# Nanobody variants against a KTSC domain-containing protein

Target, a KTSC domain-containing protein: MFRRLVAAAIVMLASPAIARSVDAKFIGSVDLQQFRCTETVSSFVHRICYDAAESRVIVLLRETFYQYCNVDPGTVAAWLGADSKGRFYNQNIKSNAVDGRFDCR

Starting nanobody, numbered sequentially rather than by an antibody scheme: DVQLVESGGGLVQAGGSLRLSCAASGFTISSYFMYWGRQAPGKGREWVSGIFPGGFGTAYASSVKGRFTISRDNAKNTLYLQMNNLKPEDTALYYCAKLLPGDGPSYYWGQGTQVTVSS

Here is the predicted structure of the unmutated complex.
């Protein structure tokens, strides 16, 4: 009866989902395709994403994504291993903690 | 015992190339975040390049991107820094580092190898 249903399944397979973009605070849409993301167990820091090639961080703080730039990979590696991701963020990442060191320009 | 021994530094003319090596012992470099840093005379220590464990992802400071390449040879337990198109401002003591556990970024550093770029 409806051989067209088989064609519809093929169309679904041909639809690449590239929508791995997020809206970051003050920056707008950011494509996460080149980022590696880790979900974290924290009431504050929910996800840490790092683009190692570009030294860029996208972090989900509660429900808002923030972008940081020129973040050295050693700081990211230490952050991922920290006991408290929220405390690490407040001491070593947050703009006023490091005098804007990682602000994107 | 953790040891990091850098080599391959020297005097080179601007535009030239050098390959630095960091021979590691006492741990397996493929299991750790590894790092190259440098310190010019009278200046603070700055990061140059890092490589995550498992061979994923490398990162470079903006001043060296496109000119420097970090790599490692797991069979030799050795970290490398290929430096091309060297500039006088690249003159520094270069050292490799292993990330230490803790609440902030801290490192075990090697003794370093001197790179001097003449104009």
């Amino acid at each position: 009866m409806f051989r067209r249903l088989v064609a519809a399944a093929i169309v679904m397979l041909a639809s690449p989902a590239i929508a791995r973009s997020v809206d970051a605070k003050f920056i707008g849409s950011v494509d996460l395709q080149q980022f590696r993301c880790t979900e974290t167990v924290s009431s504050f820091v929910h996800r840490i994403c790092y683009d190692a090639a570009e030294s860029r961080v996208i972090v989900l703080l509660r429900e808002t994504f923030y972008q940081y730039c020129n973040v050295d990979p050693g700081t990211v590696a230490a952050w991922l291993g920290a006991d408290s991701k929220g405390r690490f963020y407040n001491q070593n990442i947050k703009s006023n903690a490091v005098d804007g060191r990682f602000d994107c320009r | 015992d953790v040891q990091l021994v850098e080599s391959g530094g020297g005097l080179v003319q601007a535009g030239g190339s050098l390959r630095l090596s960091c021979a590691a012992s006492g741990f397996t470099i493929s299991s750790y975040f590894m790092y190259w840093g440098r310190q010019a005379p009278g200046k603070g220590r700055e990061w140059v390049s890092g490589i995550f464990p498992g061979g994923f992802g490398t990162a470079y400071a903006s001043s060296v991107k496109g000119r420097f390449t970090i790599s490692r040879d797991n069979a030799k337990n050795t970290l490398y820094l290929q430096m091309n198109n060297l500039k006088p401002e690249d003159t520094a003591l270069y050292y490799c580092a292993k990330l230490l556990p803790g609440d902030g970024p801290s490192y075990y550093w090697g003794q370093g190898t001197q790179v001097t770029v003449s104009s």

All structures and outcomes here are computed predictions, with no experimental confirmation.

## Asparagine in place of Gly54, alanine in place of Thr58

With asparagine in place of Gly54 and alanine in place of Thr58, both in CDR2, the variant's predicted grip is about as tight as before. Position 54 has no consistent target contact either way, and position 58 only grazes target Ala52. Binder Asp103 and Tyr107 pick up hydrogen bonds to the target backbone without evident benefit. The starting design remains the parent, the design each new variant is built on.

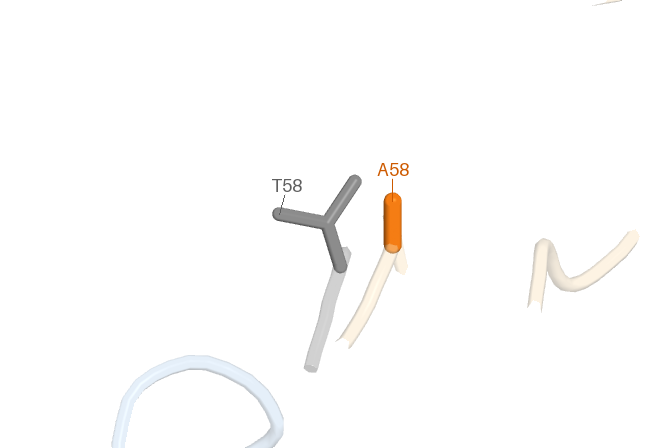
Alanine in place of Thr58, with the old side chain gray and the new one orange; target residues, blue in these close-ups, are too distant to appear here. Throughout, dashed lines are the polar contacts of just the one model drawn; only those that persist from model to model count as bonds in the text.

## Glutamate in place of Phe56, isoleucine in place of Leu99

Against the parent, glutamate in place of Phe56 (CDR2) and isoleucine in place of Leu99 (CDR3) are predicted to leave binding about unchanged. Glu56 gives up the ring's contact with target Arg36, and Ile99 keeps target Ala78 but loses Ala77. Binder Phe52 also sheds some packing. New CDR3 contacts with target Gly74, Arg87 and Asn92 may compensate. Neither change is kept.

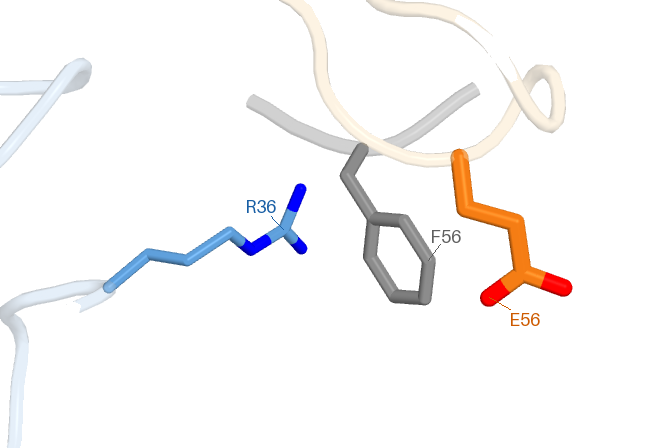
Glutamate in place of Phe56, beside target Arg36.

## Glutamate in place of Gly55, isoleucine in place of Leu100

Carrying glutamate in place of Gly55 (CDR2) and isoleucine in place of Leu100 (CDR3), the modelled complex appears about as stable as the parent. Glu55 merely brushes target Arg36, forming no salt bridge, and neither residue at 100 engages the target consistently. Both sites seem peripheral, and the parent stays.

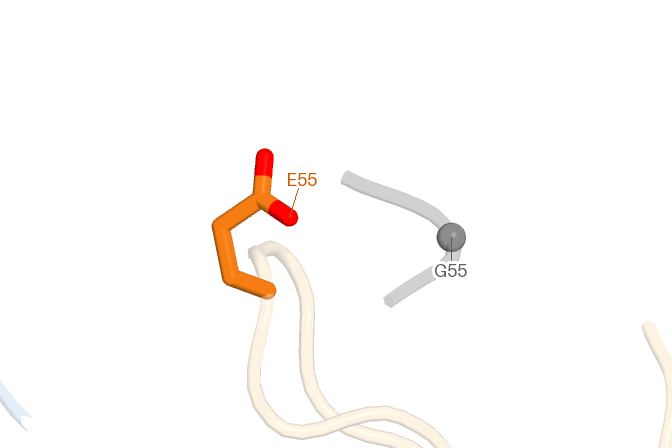
Glutamate in place of Gly55, with the parent overlaid on the new pose and no target residue near enough to draw.

## Valine in place of Pro105

For valine in place of Pro105 in CDR3, predicted binding deteriorates sharply. The proline rests against target Thr75, whereas the variant cannot be placed reliably on the target. Proline restricts the backbone, so it may hold the loop in a shape that valine cannot maintain. Pro105 stays.

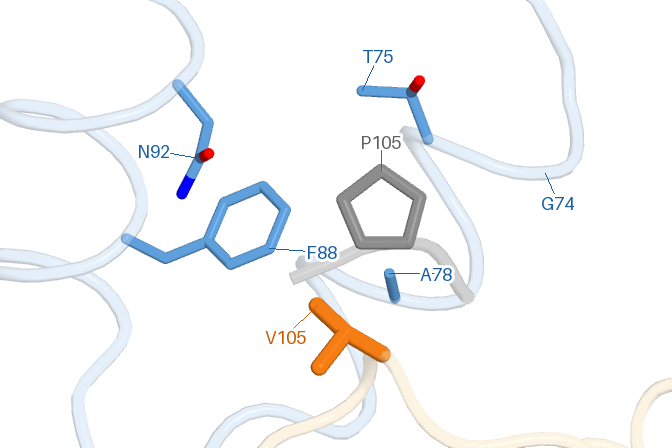
Valine in place of Pro105, with target Gly74, Thr75, Ala78, Phe88 and Asn92.

## Leucine in place of Ile29, tryptophan in place of Phe56

With leucine in place of Ile29 (CDR1) and tryptophan in place of Phe56 (CDR2), the computed grip is tighter than before. Phe56 reaches only target Arg36, while the larger indole also lies against Cys37, Thr38, Tyr50 and Leu80. Position 29 makes no lasting contact in either form. Burial of more surface by the tryptophan is the likelier explanation, although the changes are not tested separately. Both pass into the new parent.

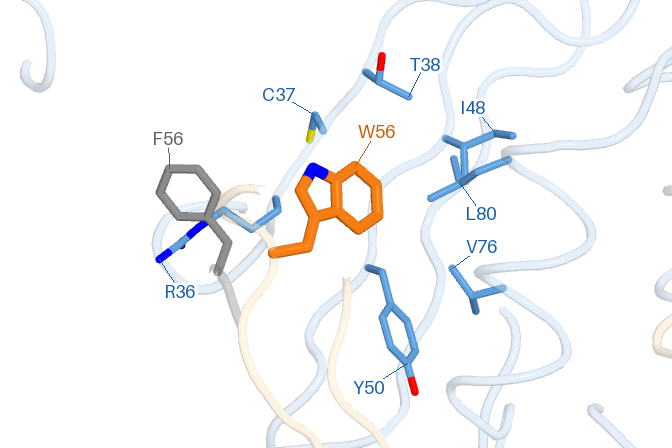
Tryptophan in place of Phe56, with the parent overlaid on the new pose, near target Arg36, Cys37, Thr38, Tyr50 and Leu80.

## Glutamate in place of Gly55, asparagine in place of Asp103

Against the parent, glutamate in place of Gly55 (CDR2) and asparagine in place of Asp103 (CDR3) are predicted to make a better binder. Asp103 has a salt bridge to target Arg87 and a backbone hydrogen bond to Asn92, but sits close to the negatively charged target Asp83. Neutral Asn103 only skims this region, so relief of repulsion may outweigh the lost salt bridge. Glu55, meanwhile, forms a backbone hydrogen bond to target Arg36. Either could contribute, and both are carried forward.

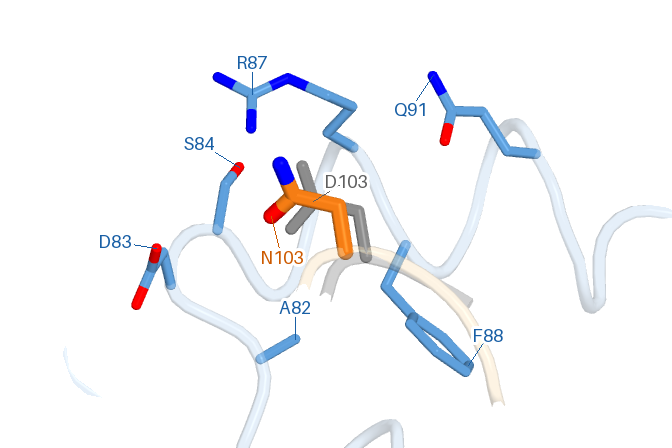
Asparagine in place of Asp103, among target residues including Asp83, Ser84, Arg87, Phe88 and Gln91.

## Tryptophan in place of Phe33, tyrosine in place of Trp56

Carrying tryptophan in place of Phe33 (CDR1) and tyrosine in place of Trp56 (CDR2), the predicted complex appears far less stable than the parent. Phe33 covers target Pro73, Gly74 and Ala77, and Trp56 spans the patch around target Tyr50. The variant has no dependable binding geometry. Crowding at 33 or reduced coverage at 56 could be responsible, and both changes are dropped.

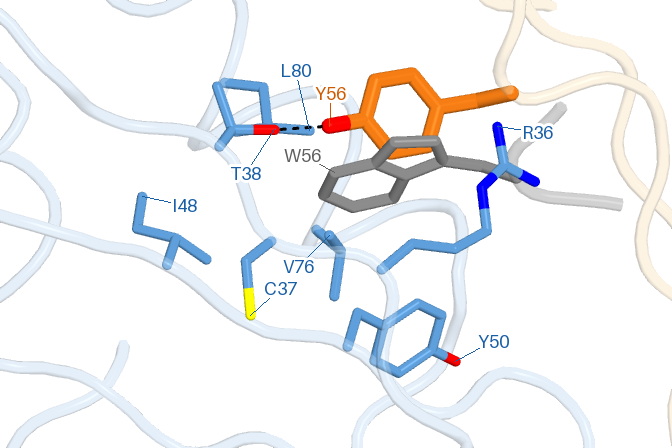
Tyrosine in place of Trp56, facing a target patch that includes Arg36, Thr38, Tyr50 and Leu80.

## Aspartate in place of Glu55, phenylalanine in place of Ala59

For aspartate in place of Glu55 and phenylalanine in place of Ala59, both in CDR2, computed binding deteriorates greatly. Asp55 retains the backbone hydrogen bond to target Arg36. Phe59 keeps target Ala52 but trades Pro73 for Arg36. Binder Trp47 also loses target Asp72, and binder Phe52 loses target Tyr50 and Pro73. This suggests that the bulky ring displaces its neighbours, though it is not tested alone. The parent stands.

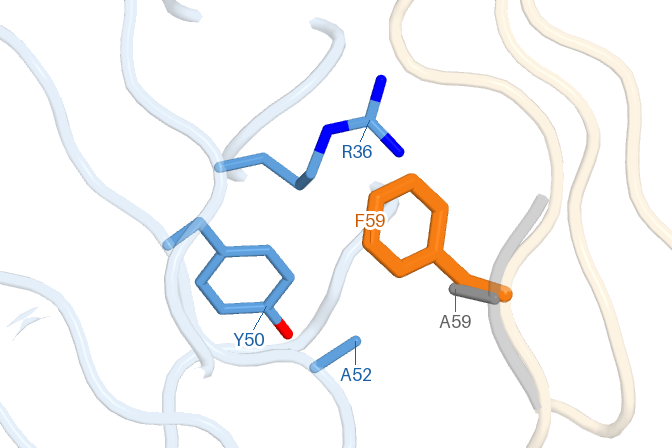
Phenylalanine in place of Ala59, with the parent overlaid on the new pose, near target Arg36, Tyr50 and Ala52.

## Tryptophan in place of Phe33

With tryptophan in place of Phe33 as the only change, the predicted grip is much looser. No convincing complex emerges. The phenyl ring's seat on target Pro73, Gly74 and Ala77, at the start of a helix, probably cannot accommodate an indole. This change alone could account for the earlier result alongside Tyr56, and it is discarded.

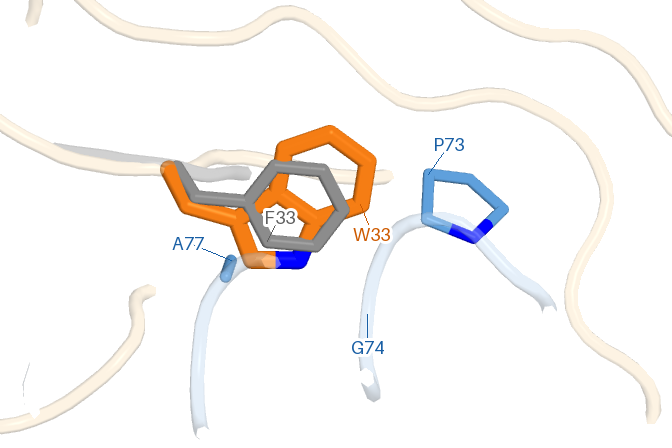
Tryptophan in place of Phe33, with target Pro73, Gly74 and Ala77.

## Valine in place of Ala59

Against the parent, valine in place of Ala59 is expected to leave the binder about as good as it was. Valine touches target Ala52 and Pro73, just as alanine does. Binder Trp56 and Asn103 gain hydrogen bonds to target Thr38 and Gln91 respectively, while binder Phe52 loses much of its packing. A little extra bulk seems tolerated without net benefit, so Ala59 stays.

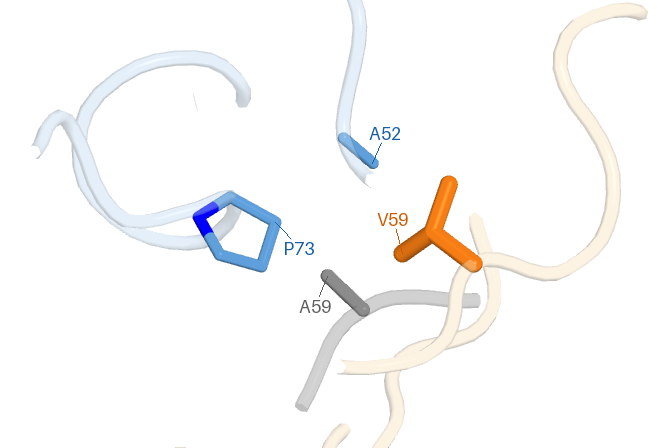
Valine in place of Ala59, beside target Ala52 and Pro73.

## Phenylalanine in place of Tyr107

Carrying phenylalanine in place of Tyr107 in CDR3, the modelled complex appears more stable than the parent. The ring still rests on target Gly74, but the hydrogen bond to that residue's backbone is gone. Binder Tyr35 now bonds to the Gly74 backbone instead, as well as to target Asp72, and leans against Pro73. The two tyrosines may have been competing for one polar site, which Tyr35 serves better. This variant becomes the parent.

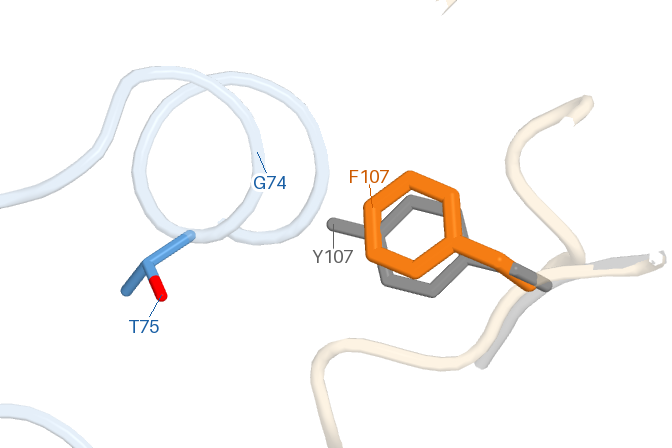
Phenylalanine in place of Tyr107, next to target Gly74 and Thr75.

## Arginine in place of Phe33

For arginine in place of Phe33, predicted binding falls off steeply, and the nanobody's placement becomes uncertain. Target Pro73, Gly74 and Ala77 offer a largely nonpolar surface that suits a flat ring. A flexible, charged side chain probably fits it poorly and is costly to bury there. The parent is retained.

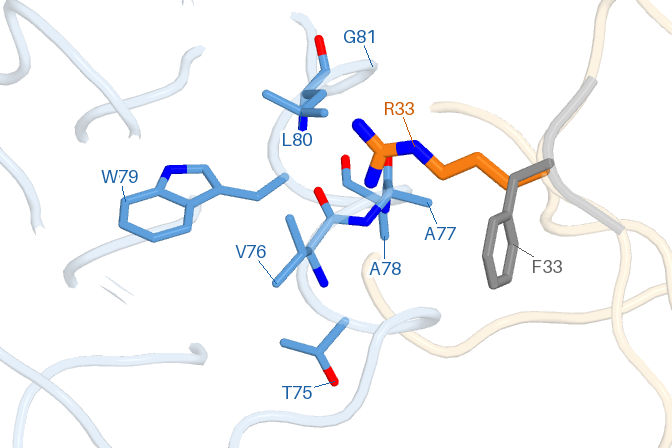
Arginine in place of Phe33, superposed on the parent's pose, along target Thr75 through Gly81.

## Leucine in place of Phe52

With leucine in place of Phe52 in CDR2, the computed grip is far looser than before. The phenyl ring bridges target Tyr50, Pro73, Val76 and Ala77, but leucine reaches only Pro73. Binder Tyr35 also loses its hydrogen bond to the target Gly74 backbone. Hydrophobicity alone seems insufficient without the ring's breadth, and Phe52 stays.

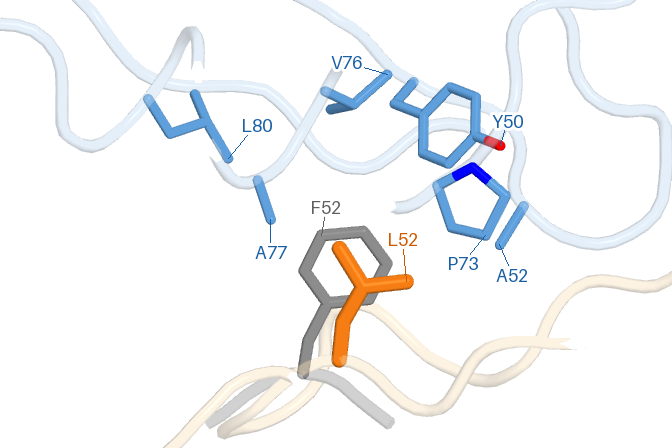
Leucine in place of Phe52, with target Tyr50, Ala52, Pro73, Val76, Ala77 and Leu80.

## Glycine in place of Glu55

Against the parent, restoring glycine in place of Glu55 is predicted to leave binding essentially unchanged. Both residues only graze target Arg36 here, and binder Ala59 loses its contact with target Ala52 at no apparent cost. The glutamate looks dispensable, which points to Asn103 as the probable source of their joint gain. The parent keeps Glu55.

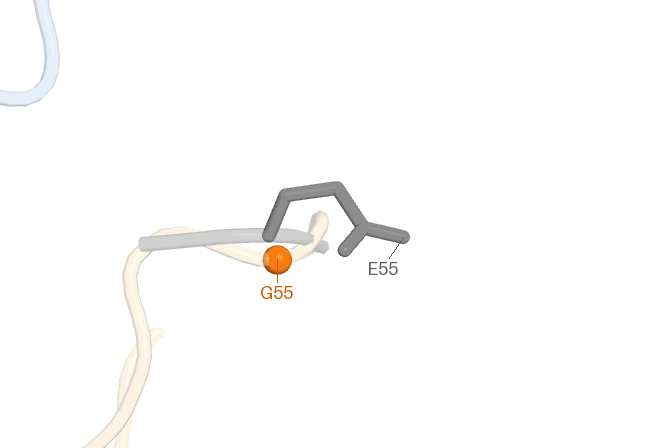
Glycine in place of Glu55, with no target residue close enough to show.

## Phenylalanine in place of Tyr35

Carrying phenylalanine in place of Tyr35 in CDR1, the predicted complex appears less stable than the parent. Removing the hydroxyl eliminates the hydrogen bonds to target Asp72 and the Gly74 backbone, and the ring no longer settles against Pro73 and Gly74. Unlike the hydroxyl at binder position 107, this one seems to anchor its ring. Tyr35 is retained.

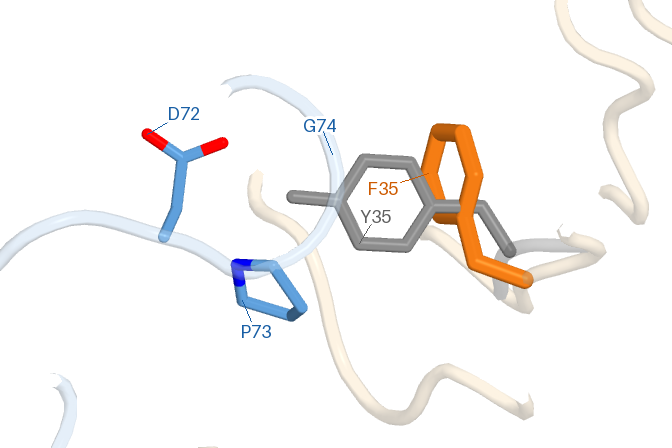
Phenylalanine in place of Tyr35, with target Asp72, Pro73 and Gly74.

## Glutamate in place of Phe52, threonine in place of Gly104

For glutamate in place of Phe52 (CDR2) and threonine in place of Gly104 (CDR3), expected binding deteriorates severely. No reliable arrangement is available to inspect. Glutamate would bring charge to the hydrophobic patch around target Val76. Threonine might strain the loop where glycine passes lightly over target Ala78, Phe88 and Asn92. The effects cannot be separated, and neither change is kept.

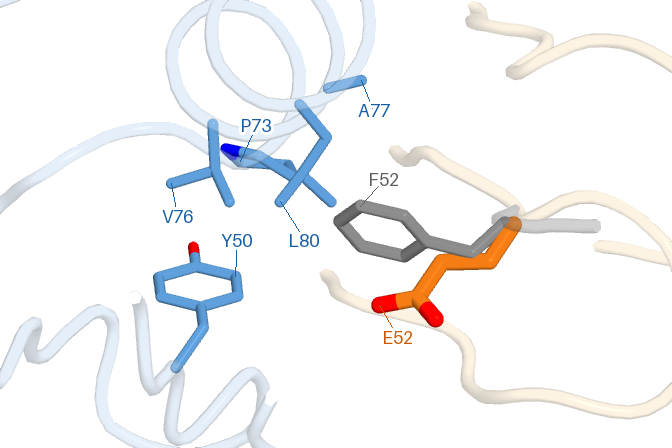
Glutamate in place of Phe52, superposed on the parent's pose, with target Tyr50, Pro73, Val76, Ala77 and Leu80.

## Tyrosine in place of Trp56, asparagine in place of Phe107

With tyrosine in place of Trp56 (CDR2) and asparagine in place of Phe107 (CDR3), the modelled grip is much looser, with no trustworthy docking. Tyrosine would probably cover less of the target patch between Arg36 and Leu80, and asparagine removes the ring lying on target Gly74. Neither is tested alone, so the cause remains open. The parent stands.

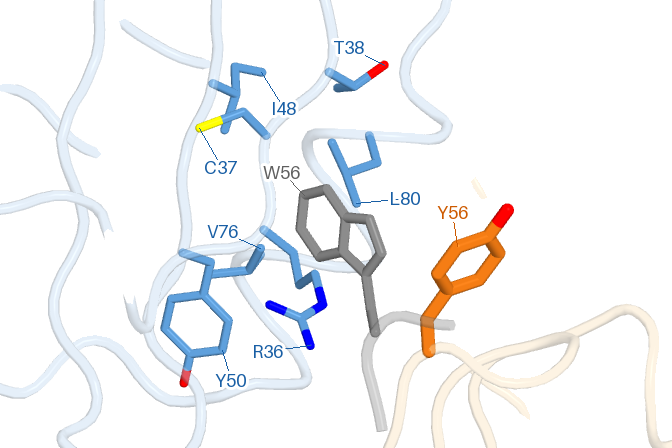
Tyrosine in place of Trp56, superposed on the parent's pose, near target Arg36, Thr38, Tyr50 and Leu80.

## Asparagine in place of Phe33

Against the parent, asparagine in place of Phe33 is predicted to make a far poorer binder. The variant finds no well-defined position on the target. A small polar amide presumably cannot replace the ring's coverage of target Pro73, Gly74 and Ala77. Together with the tryptophan and arginine results, this suggests that both shape and nonpolar character matter. Phe33 stays.

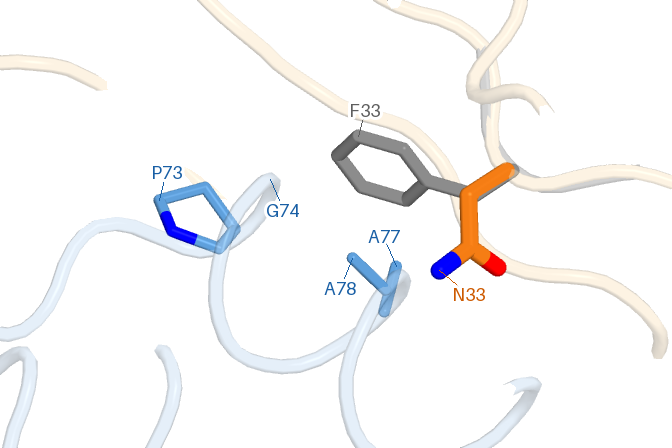
Asparagine in place of Phe33, superposed on the parent's pose, with target Pro73, Gly74, Ala77 and Ala78.

## The final design and what the target wants

The best design carries leucine in place of Ile29, glutamate in place of Gly55, tryptophan in place of Phe56, asparagine in place of Asp103 and phenylalanine in place of Tyr107. It is predicted to bind far better than the start, with moderate confidence in the modelled interface.

Final sequence: DVQLVESGGGLVQAGGSLRLSCAASGFTLSSYFMYWGRQAPGKGREWVSGIFPGEWGTAYASSVKGRFTISRDNAKNTLYLQMNNLKPEDTALYYCAKLLPGNGPSFYWGQGTQVTVSS

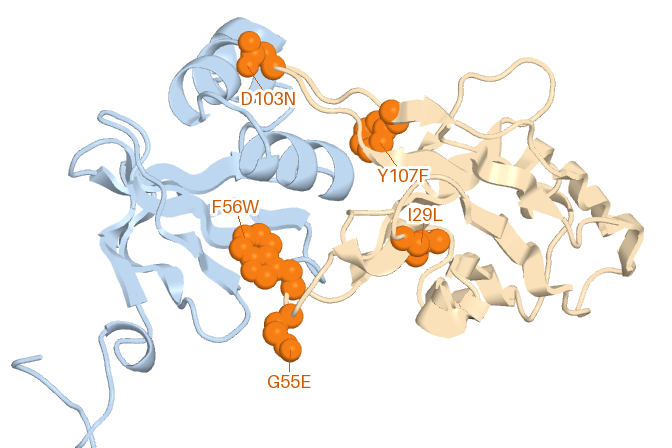
The whole final complex, with the target pale blue, the binder pale orange and the side chains that differ from the start as orange spheres.

The predictions favor closely fitted aromatic rings around the target helix that begins at Pro73. On the binder, Phe33 covers the helix's first turn, Phe52 bridges it to target Tyr50, and Trp56 extends coverage to target Arg36, Thr38 and Leu80. Near target Gly74, the preferred pairing is a hydrogen-bonding tyrosine at binder position 35 with phenylalanine at 107.

Around this core, the predictions favor a small side chain at binder position 59, proline at 105 and probably a neutral residue at 103, near target Asp83. Binder Leu99 and framework Trp47 add packing, and Lys65 bonds to the target Ala53 backbone, though the framework pair is never varied. Binder positions 54, 55, 58 and 100 appear tolerant of the changes that leave predicted binding level.

The changes to avoid, on these predictions, are a larger, charged or polar residue at binder position 33, loss of the ring at 52, loss of the hydroxyl at 35, valine at 105 and probably a bulky ring at 59.